The starting design is a nanobody of 119 residues that sits on a mostly helical patch of its target, a DUF1330 domain-containing protein from a Dehalococcoidia bacterium.

Target: MRYHPRSPPLFPLRLRRPAVGCTRVEEPTCDSCRTARESEVVMKGYVIVDTEVIDQEAYSQFLERIPGIVEGQGGRFIVRTSDVEPVEGGWVPKRLVIMEFDSLEAARNFVTSDEYTSHDDLRHRAARARIVVVEGA

Starting design: QVQLVESGGGLVQAGGSLRLSCAASGSISLILKQGWYRQAPGKQRELVATINLGGSTEYADSVKGRFTISRDNAKNTVYLQMNSLKPEDTAVYYCRHVIIVRGDLRQYWGQGTQVTVSS

Folding the sequences together gives this model.
Amino acid sequence: MRYHPRSPPLFPLRLRRPAVGCTRVEEPTCDSCRTARESEVVMKGYVIVDTEVIDQEAYSQFLERIPGIVEGQGGRFIVRTSDVEPVEGGWVPKRLVIMEFDSLEAARNFVTSDEYTSHDDLRHRAARARIVVVEGA
Amino acid sequence: QVQLVESGGGLVQAGGSLRLSCAASGSISLILKQGWYRQAPGKQRELVATINLGGSTEYADSVKGRFTISRDNAKNTVYLQMNSLKPEDTAVYYCRHVIIVRGDLRQYWGQGTQVTVSS
Repeated sequence: MRYHPRSPPLFPLRLRRPAVGCTRVEEPTCDSCRTARESEVVMKGYVIVDTEVIDQEAYSQFLERIPGIVEGQGGRFIVRTSDVEPVEGGWVPKRLVIMEFDSLEAARNFVTSDEYTSHDDLRHRAARARIVVVEGA
Repeated sequence: QVQLVESGGGLVQAGGSLRLSCAASGSISLILKQGWYRQAPGKQRELVATINLGGSTEYADSVKGRFTISRDNAKNTVYLQMNSLKPEDTAVYYCRHVIIVRGDLRQYWGQGTQVTVSS
């Protein structure tokens, strides 16, 4: 079953900035508008990881490998913290990691890549994790 | 445990066709990605084609228009239809599945099947 978020609110939905110099409503034939619009509307993809470390030595070994793999596939860490403040609902992650990729497809490709999955035994020995892939707004 | 078994390789003349199959057996919760890779002698293993959970496909440029990846989810089987084969397609072909097994993400590789294209 594929989970999709609820319909987004009308604002602040994805706002497409008009290309510089275009004053018309976005038309497919305005090359400048199309080019600028295409470069600005790519939605990011996110890999979100709720991690409980169970073998610190194994986790340290995993951390030696993974940042290079993330960066090598165009990703970057935007959240990496064990300092989580619970607010509501009883969700209290021990450690939260959020990785950002240039697209949802790039995030999907990362989690299913040979480079990432070749470390599955180490990763599973090191930690219990809950991992999701989502598209940004 | 999960095992992948490839079949369908062999010797074929240039311009010919082959259809590879890869069946997965064992305890499988969910298959996230299936694909085919190949390795020619003295070269690195390279991606040939993949199909993800949602049905999106990706192909190496060298095989676009000639190869088609497909699947039968009821049989946990992925296929590679290879048409217009060229001598440079000669390689050992490996299937790969990325699978959730008892809540864990894991990858599995087949043992490989030889494809030889004679000129």

All structures and binding effects here are model predictions, and experiments might show something different. Residues are numbered sequentially along each chain, not by an antibody scheme.

The binder's L32 and K33 in CDR1 and V98 in CDR3 gather around target T112. Also in CDR3, R96 reaches target T112, S113, D114 and T117, while residues 104 to 107 lie along the target from D114 to H124. Every mutation is in the binder, and each mutant is made from and compared with the reference, the best design so far.

Does the L105->I, R106->P mutant show enhanced affinity over the starting design? In CDR3, the L105 backbone hydrogen-bonds to target R123 and H124, while R106 forms a salt bridge with target D121 and packs against H124. No, predicted affinity is greatly diminished, and no reliable pose emerges. Proline has neither a charge nor a backbone NH, so it may cost the salt bridge and distort the loop, though isoleucine could contribute.

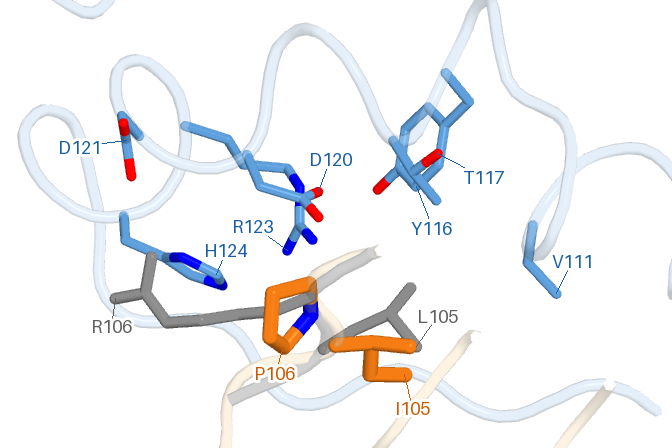
L105->I and R106->P near target D121, R123 and H124, with old side chains gray, new ones orange and target residues blue. These views use one predicted model apiece and draw its polar contacts as dashes; the text goes by what most predictions agree on, which may be fewer bonds.

Is the D104->R, Q107->A mutant likely to gain or lose affinity? D104 rests against target H124. Q107 hydrogen-bonds to target D114 and T117, packs on T117, and bonds through its backbone to D120. The mutant is predicted to gain affinity and becomes the reference. R104 still rests on H124, and A107 keeps the packing and backbone bond, so glutamine's other hydrogen bonds appear dispensable. A less negative loop may suit this acidic stretch, or a smaller residue may fit better.

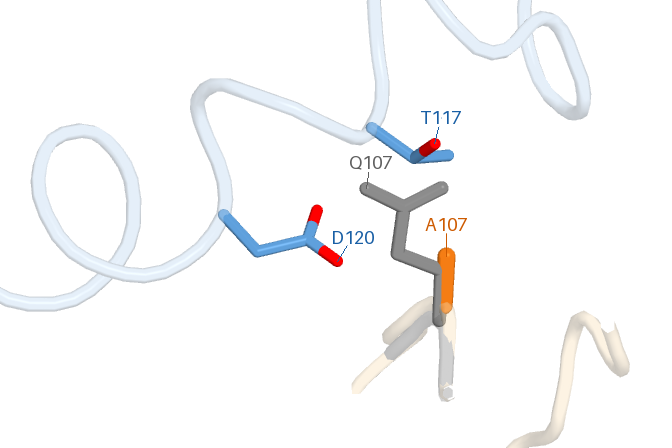
Q107->A beside target T117 and D120.

What do S56->G and R104->E do to binding? S56 in CDR2 has no lasting contact, and R104 lies against target H124. Predicted binding is about unchanged, so the reference stays. The pose shifts, but E104 still packs on H124 and G56 remains unengaged. Position 104 seems to accept either charge, which hints that A107 mattered more in the previous gain.

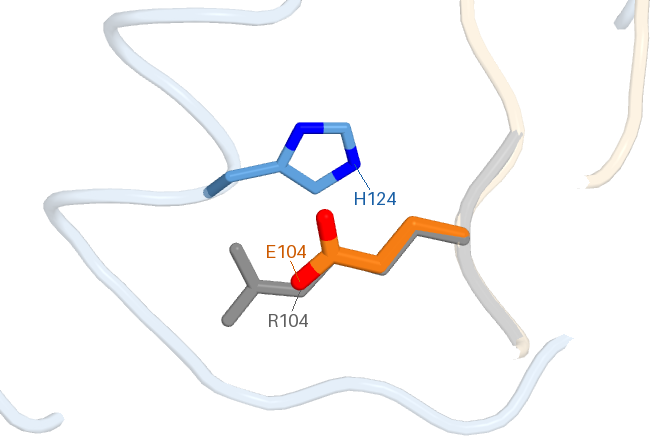
R104->E beside target H124.

Do R104->D and A107->E impair binding? R104 touches target H124, while A107 packs on target T117 and makes a backbone bond to D120. Yes, predicted binding is severely impaired, with no dependable pose. This mutant differs from the starting design only in having glutamate for glutamine at 107, which points to that charge. The target's D114 and D120 probably repel it.

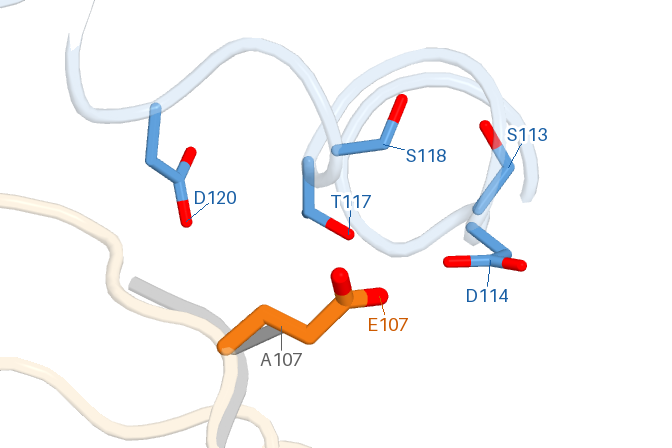
A107->E near target D114, T117 and D120.

Does the S29->D, L105->H mutant bind more tightly than the reference? S29 in CDR1 makes no regular contact, and L105 holds target R123 and H124 through its backbone. Yes, predicted affinity is enhanced, and this mutant is the new reference. H105 keeps those bonds and adds one to the backbone of target V111, which leucine's side chain cannot make. That is the likelier cause, since D29 stays off the target, but neither mutation is tested alone.

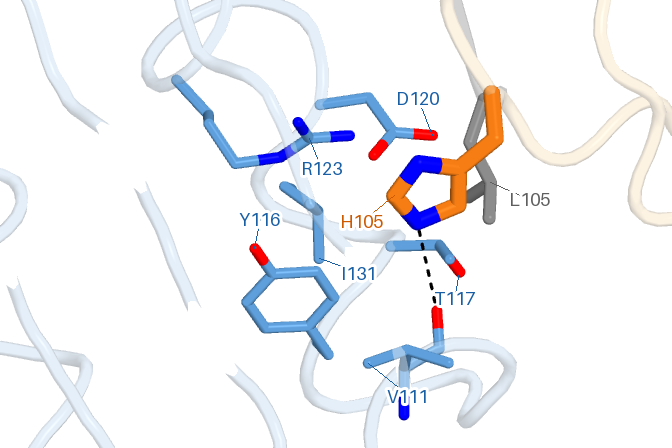
L105->H near target V111, Y116 and R123.

Should affinity rise or fall with L32->D and R104->S? L32 packs against target T112, and R104 now hydrogen-bonds to target H124 as well as packing on it. Affinity is predicted to fall sharply, and the binder finds no convincing pose. Aspartate is a poor substitute for a nonpolar contact with threonine, and the short serine may also lose hold of H124.

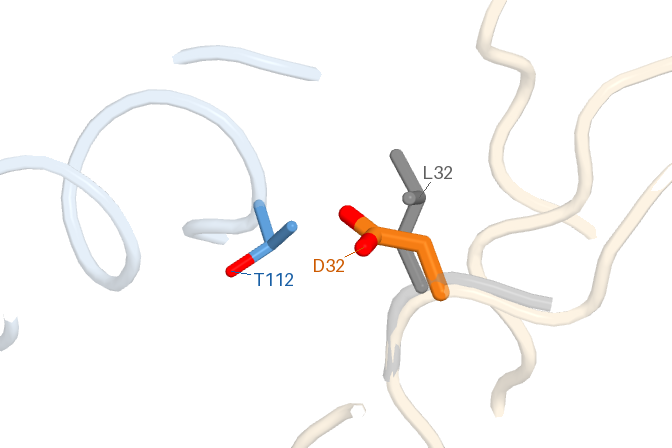
L32->D beside target T112.

How do R106->N and A107->L affect binding? R106 now packs on target D120 and H124, hydrogen-bonds to H124 and keeps its salt bridge to D121. A107 sits against target T117 and bonds to D120. The mutations are predicted to impair binding badly, leaving no trustworthy pose. Asparagine lacks arginine's reach and charge, and a branched leucine may crowd T117.

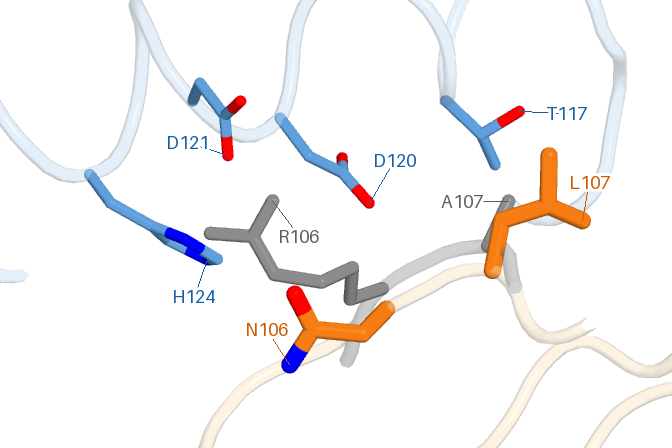
R106->N and A107->L near target T117, D120, D121 and H124.

Do V101->T and R102->S weaken binding? Both positions are in CDR3, and neither residue touches the target consistently. No, predicted binding improves, and both mutations pass into the reference. T101 and S102 make no consistent contact either, so the contacts do not explain the gain. An effect on loop shape is possible.

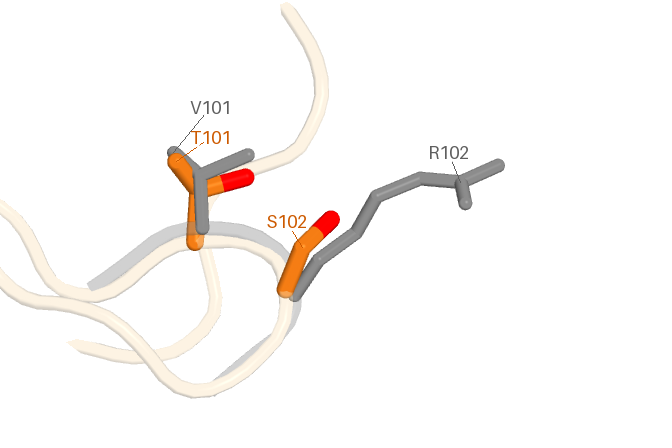
V101->T and R102->S, with no target residue close enough to be drawn.

Does the L32->A, S56->A mutant show enhanced affinity? L32 leans on target T112, and S56 now grazes target E105. No, predicted affinity is diminished. A56 still grazes E105, but A32 hardly reaches T112, the pose shifts, and binder H105 loses its bond to target V111. Leucine's bulk probably helps seat the whole binder.

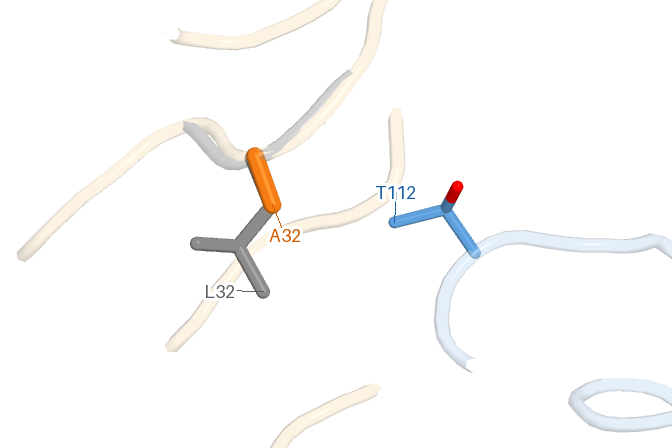
L32->A beside target T112.

Is the L32->S, R106->T mutant likely to gain or lose affinity? L32 covers target T112, while R106 engages target D120, D121 and H124. A large loss is predicted, with no settled pose. Two small polar residues probably give up both the nonpolar packing and the salt bridge, and their shares of the loss cannot be separated.

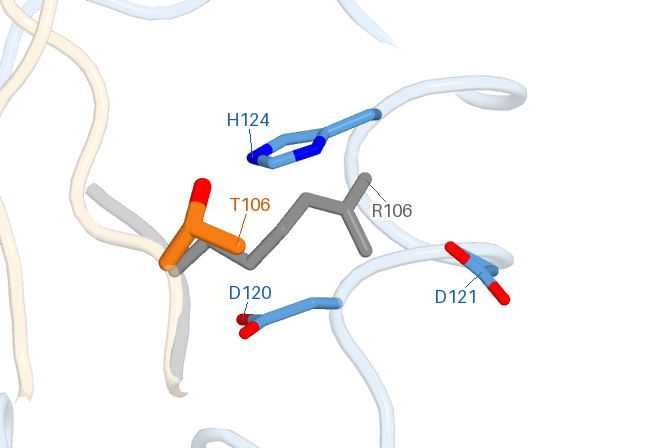
R106->T near target D120, D121 and H124.

What do L53->Y and R96->I do to binding? L53 in CDR2 has no stable contact. R96 hydrogen-bonds to target T117 and the backbone of T112 and S113, and packs on D114. Binding is predicted to weaken. Neither new residue holds the target. Binder K33 trades its hydrogen bonds to target N109 and T112 for one to the T112 backbone, and binder S56 gains one to target E105. These apparently cannot replace arginine's network, for which isoleucine has no side-chain donors.

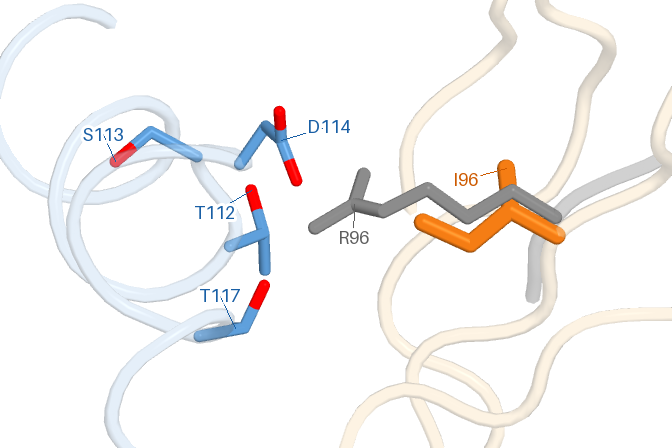
R96->I near target T112, S113, D114 and T117.

Do L53->R and R96->P impair binding? L53 is largely clear of the target, whereas R96 ties together target T112, S113, D114 and T117. Yes, the predicted damage is severe, and no credible pose remains. Proline cannot supply arginine's hydrogen bonds and may disturb the strand leading into CDR3. The part played by R53 is unknown.

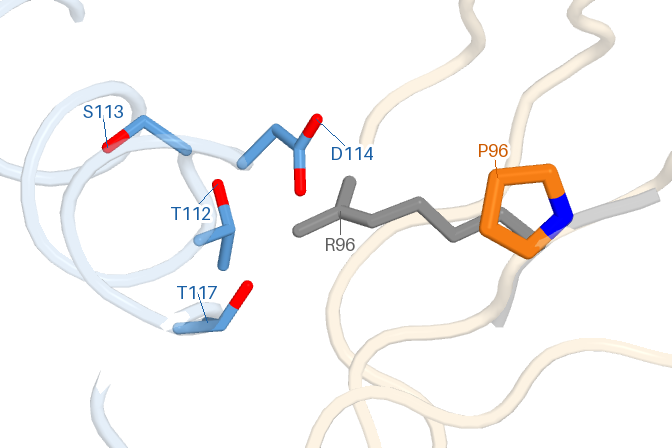
R96->P near target T112, S113, D114 and T117.

Does the L53->F, R106->K mutant outperform the reference? L53 has no regular partner, and R106 contacts target D120, D121 and H124. No, predicted affinity is lower. The pose shifts and F53 finds no partner. K106 keeps the D120 packing and D121 salt bridge but loses H124. Charge alone seems insufficient, as arginine's broad, flat tip can also engage the histidine.

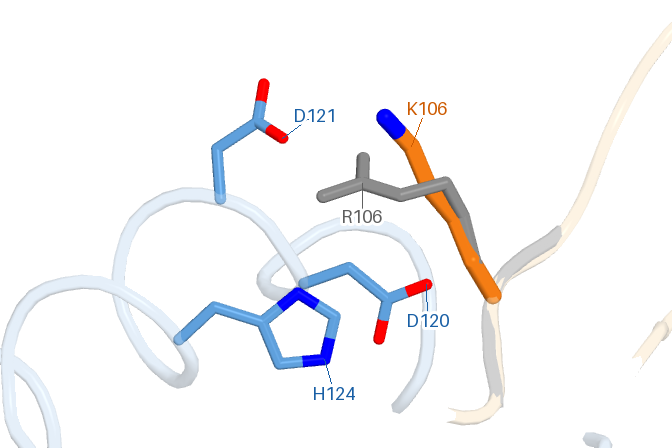
R106->K near target D120, D121 and H124.

Is affinity likely to rise or fall with N52->Y and R106->H? N52 in CDR2 now hydrogen-bonds to target E105, and R106 pairs with target D121 while touching D120 and H124. A steep fall is predicted, without a reliable pose. Histidine is shorter and mostly uncharged, so it probably cannot keep the salt bridge, and tyrosine may be too large for the spot by E105.

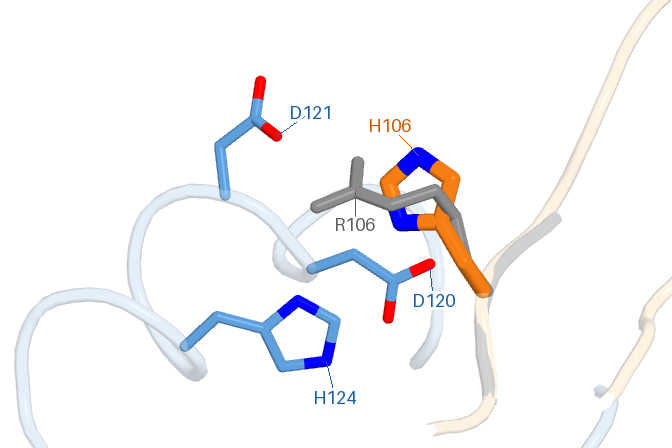
R106->H near target D120, D121 and H124.

What effect do K33->R and G55->S have on binding? K33 hydrogen-bonds to target N109 and T112 and packs on T112, while G55 in CDR2 makes no steady contact. They are predicted to impair it. R33 keeps the N109 bond and the packing but loses the T112 bond. S55 stays unengaged, and binder S56 gains a bond to target E105. Lysine's compact tip may bridge N109 and T112 better, though losing glycine's flexibility could also matter.

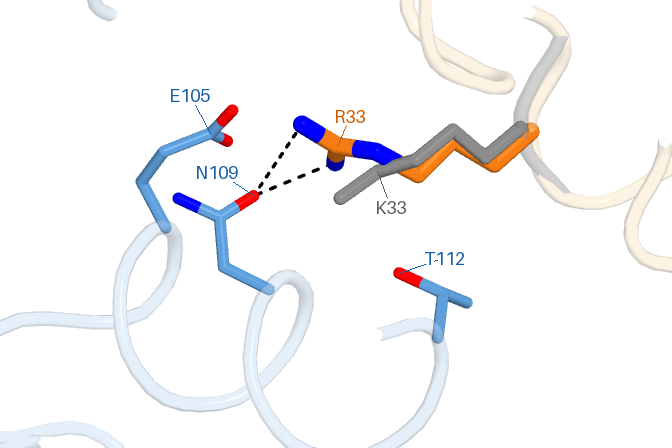
K33->R near target E105, N109 and T112.

Do R104->I and A107->R harm binding? R104 packs on target H124, and A107 packs on target T117 with a backbone bond to D120. Yes, predicted binding is much weaker. Yet those contacts all persist, R107 also touches target S118, and target D114 gains a salt bridge with binder R96 plus packing and a hydrogen bond with binder Y37. The contacts do not explain the loss, and having more of them is no guarantee of a better design.

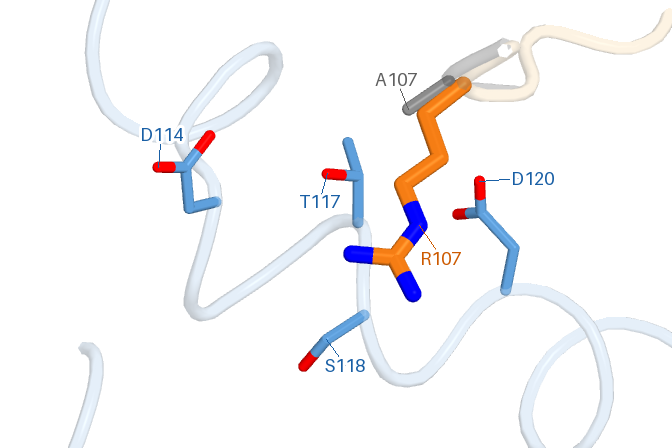
A107->R near target D114, T117, S118 and D120.

Does the L32->G, R96->T mutant show enhanced affinity? L32 packs on target T112, and R96 contacts target T112, S113, D114 and T117. No, predicted affinity is far lower, and no dependable pose is found. Glycine has no side chain to pack and threonine lacks arginine's reach, so two holds on the same patch are probably lost together.

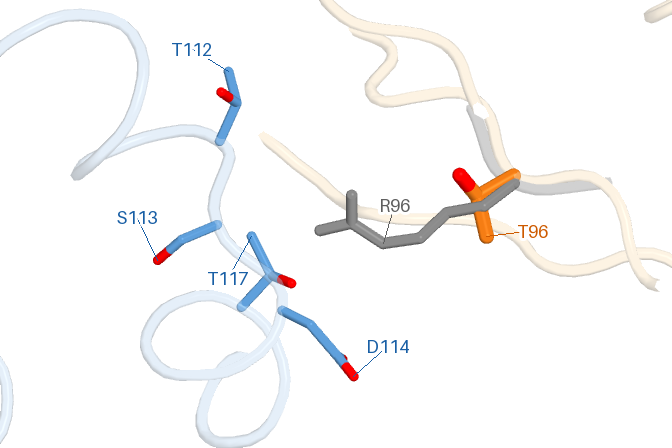
R96->T near target T112, S113, D114 and T117.

The best design overall carries S29->D, V101->T, R102->S, D104->R, L105->H and Q107->A. It is predicted to bind far better than the starting design, with moderate confidence in the modelled interface.

Final design: QVQLVESGGGLVQAGGSLRLSCAASGSIDLILKQGWYRQAPGKQRELVATINLGGSTEYADSVKGRFTISRDNAKNTVYLQMNSLKPEDTAVYYCRHVIITSGRHRAYWGQGTQVTVSS

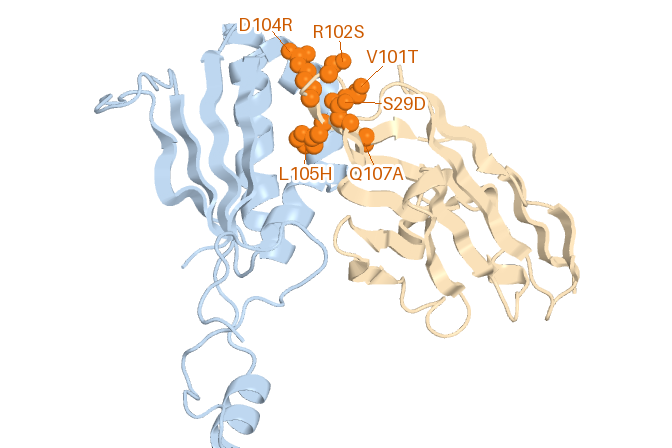
The final complex, with the target pale blue, the binder pale orange and side chains that differ from the start as orange spheres.

The predictions favor a binder that holds two neighboring patches, although the paired mutations leave most individual roles as inferences. Around target T112, they favor nonpolar bulk from L32 and V98, lysine at 33 bridging target N109 and T112, and arginine at 96 bonding to T112, S113 and T117. Binder N52 adds a hydrogen bond to target E105.

From target T117 to H124, they favor arginine at 106 to engage both D121 and H124, histidine at 105 to reach the V111 backbone while its own backbone holds R123 and H124, and alanine at 107. Position 104 packs on H124 and appears to tolerate arginine or glutamate.

The predictions argue against shrinking L32, against replacing R96, and against swapping K33 or R106 even for another positive residue. At 107, mutants with leucine or arginine fare badly, and glutamate, close to the target's aspartates, is the clearest thing to avoid.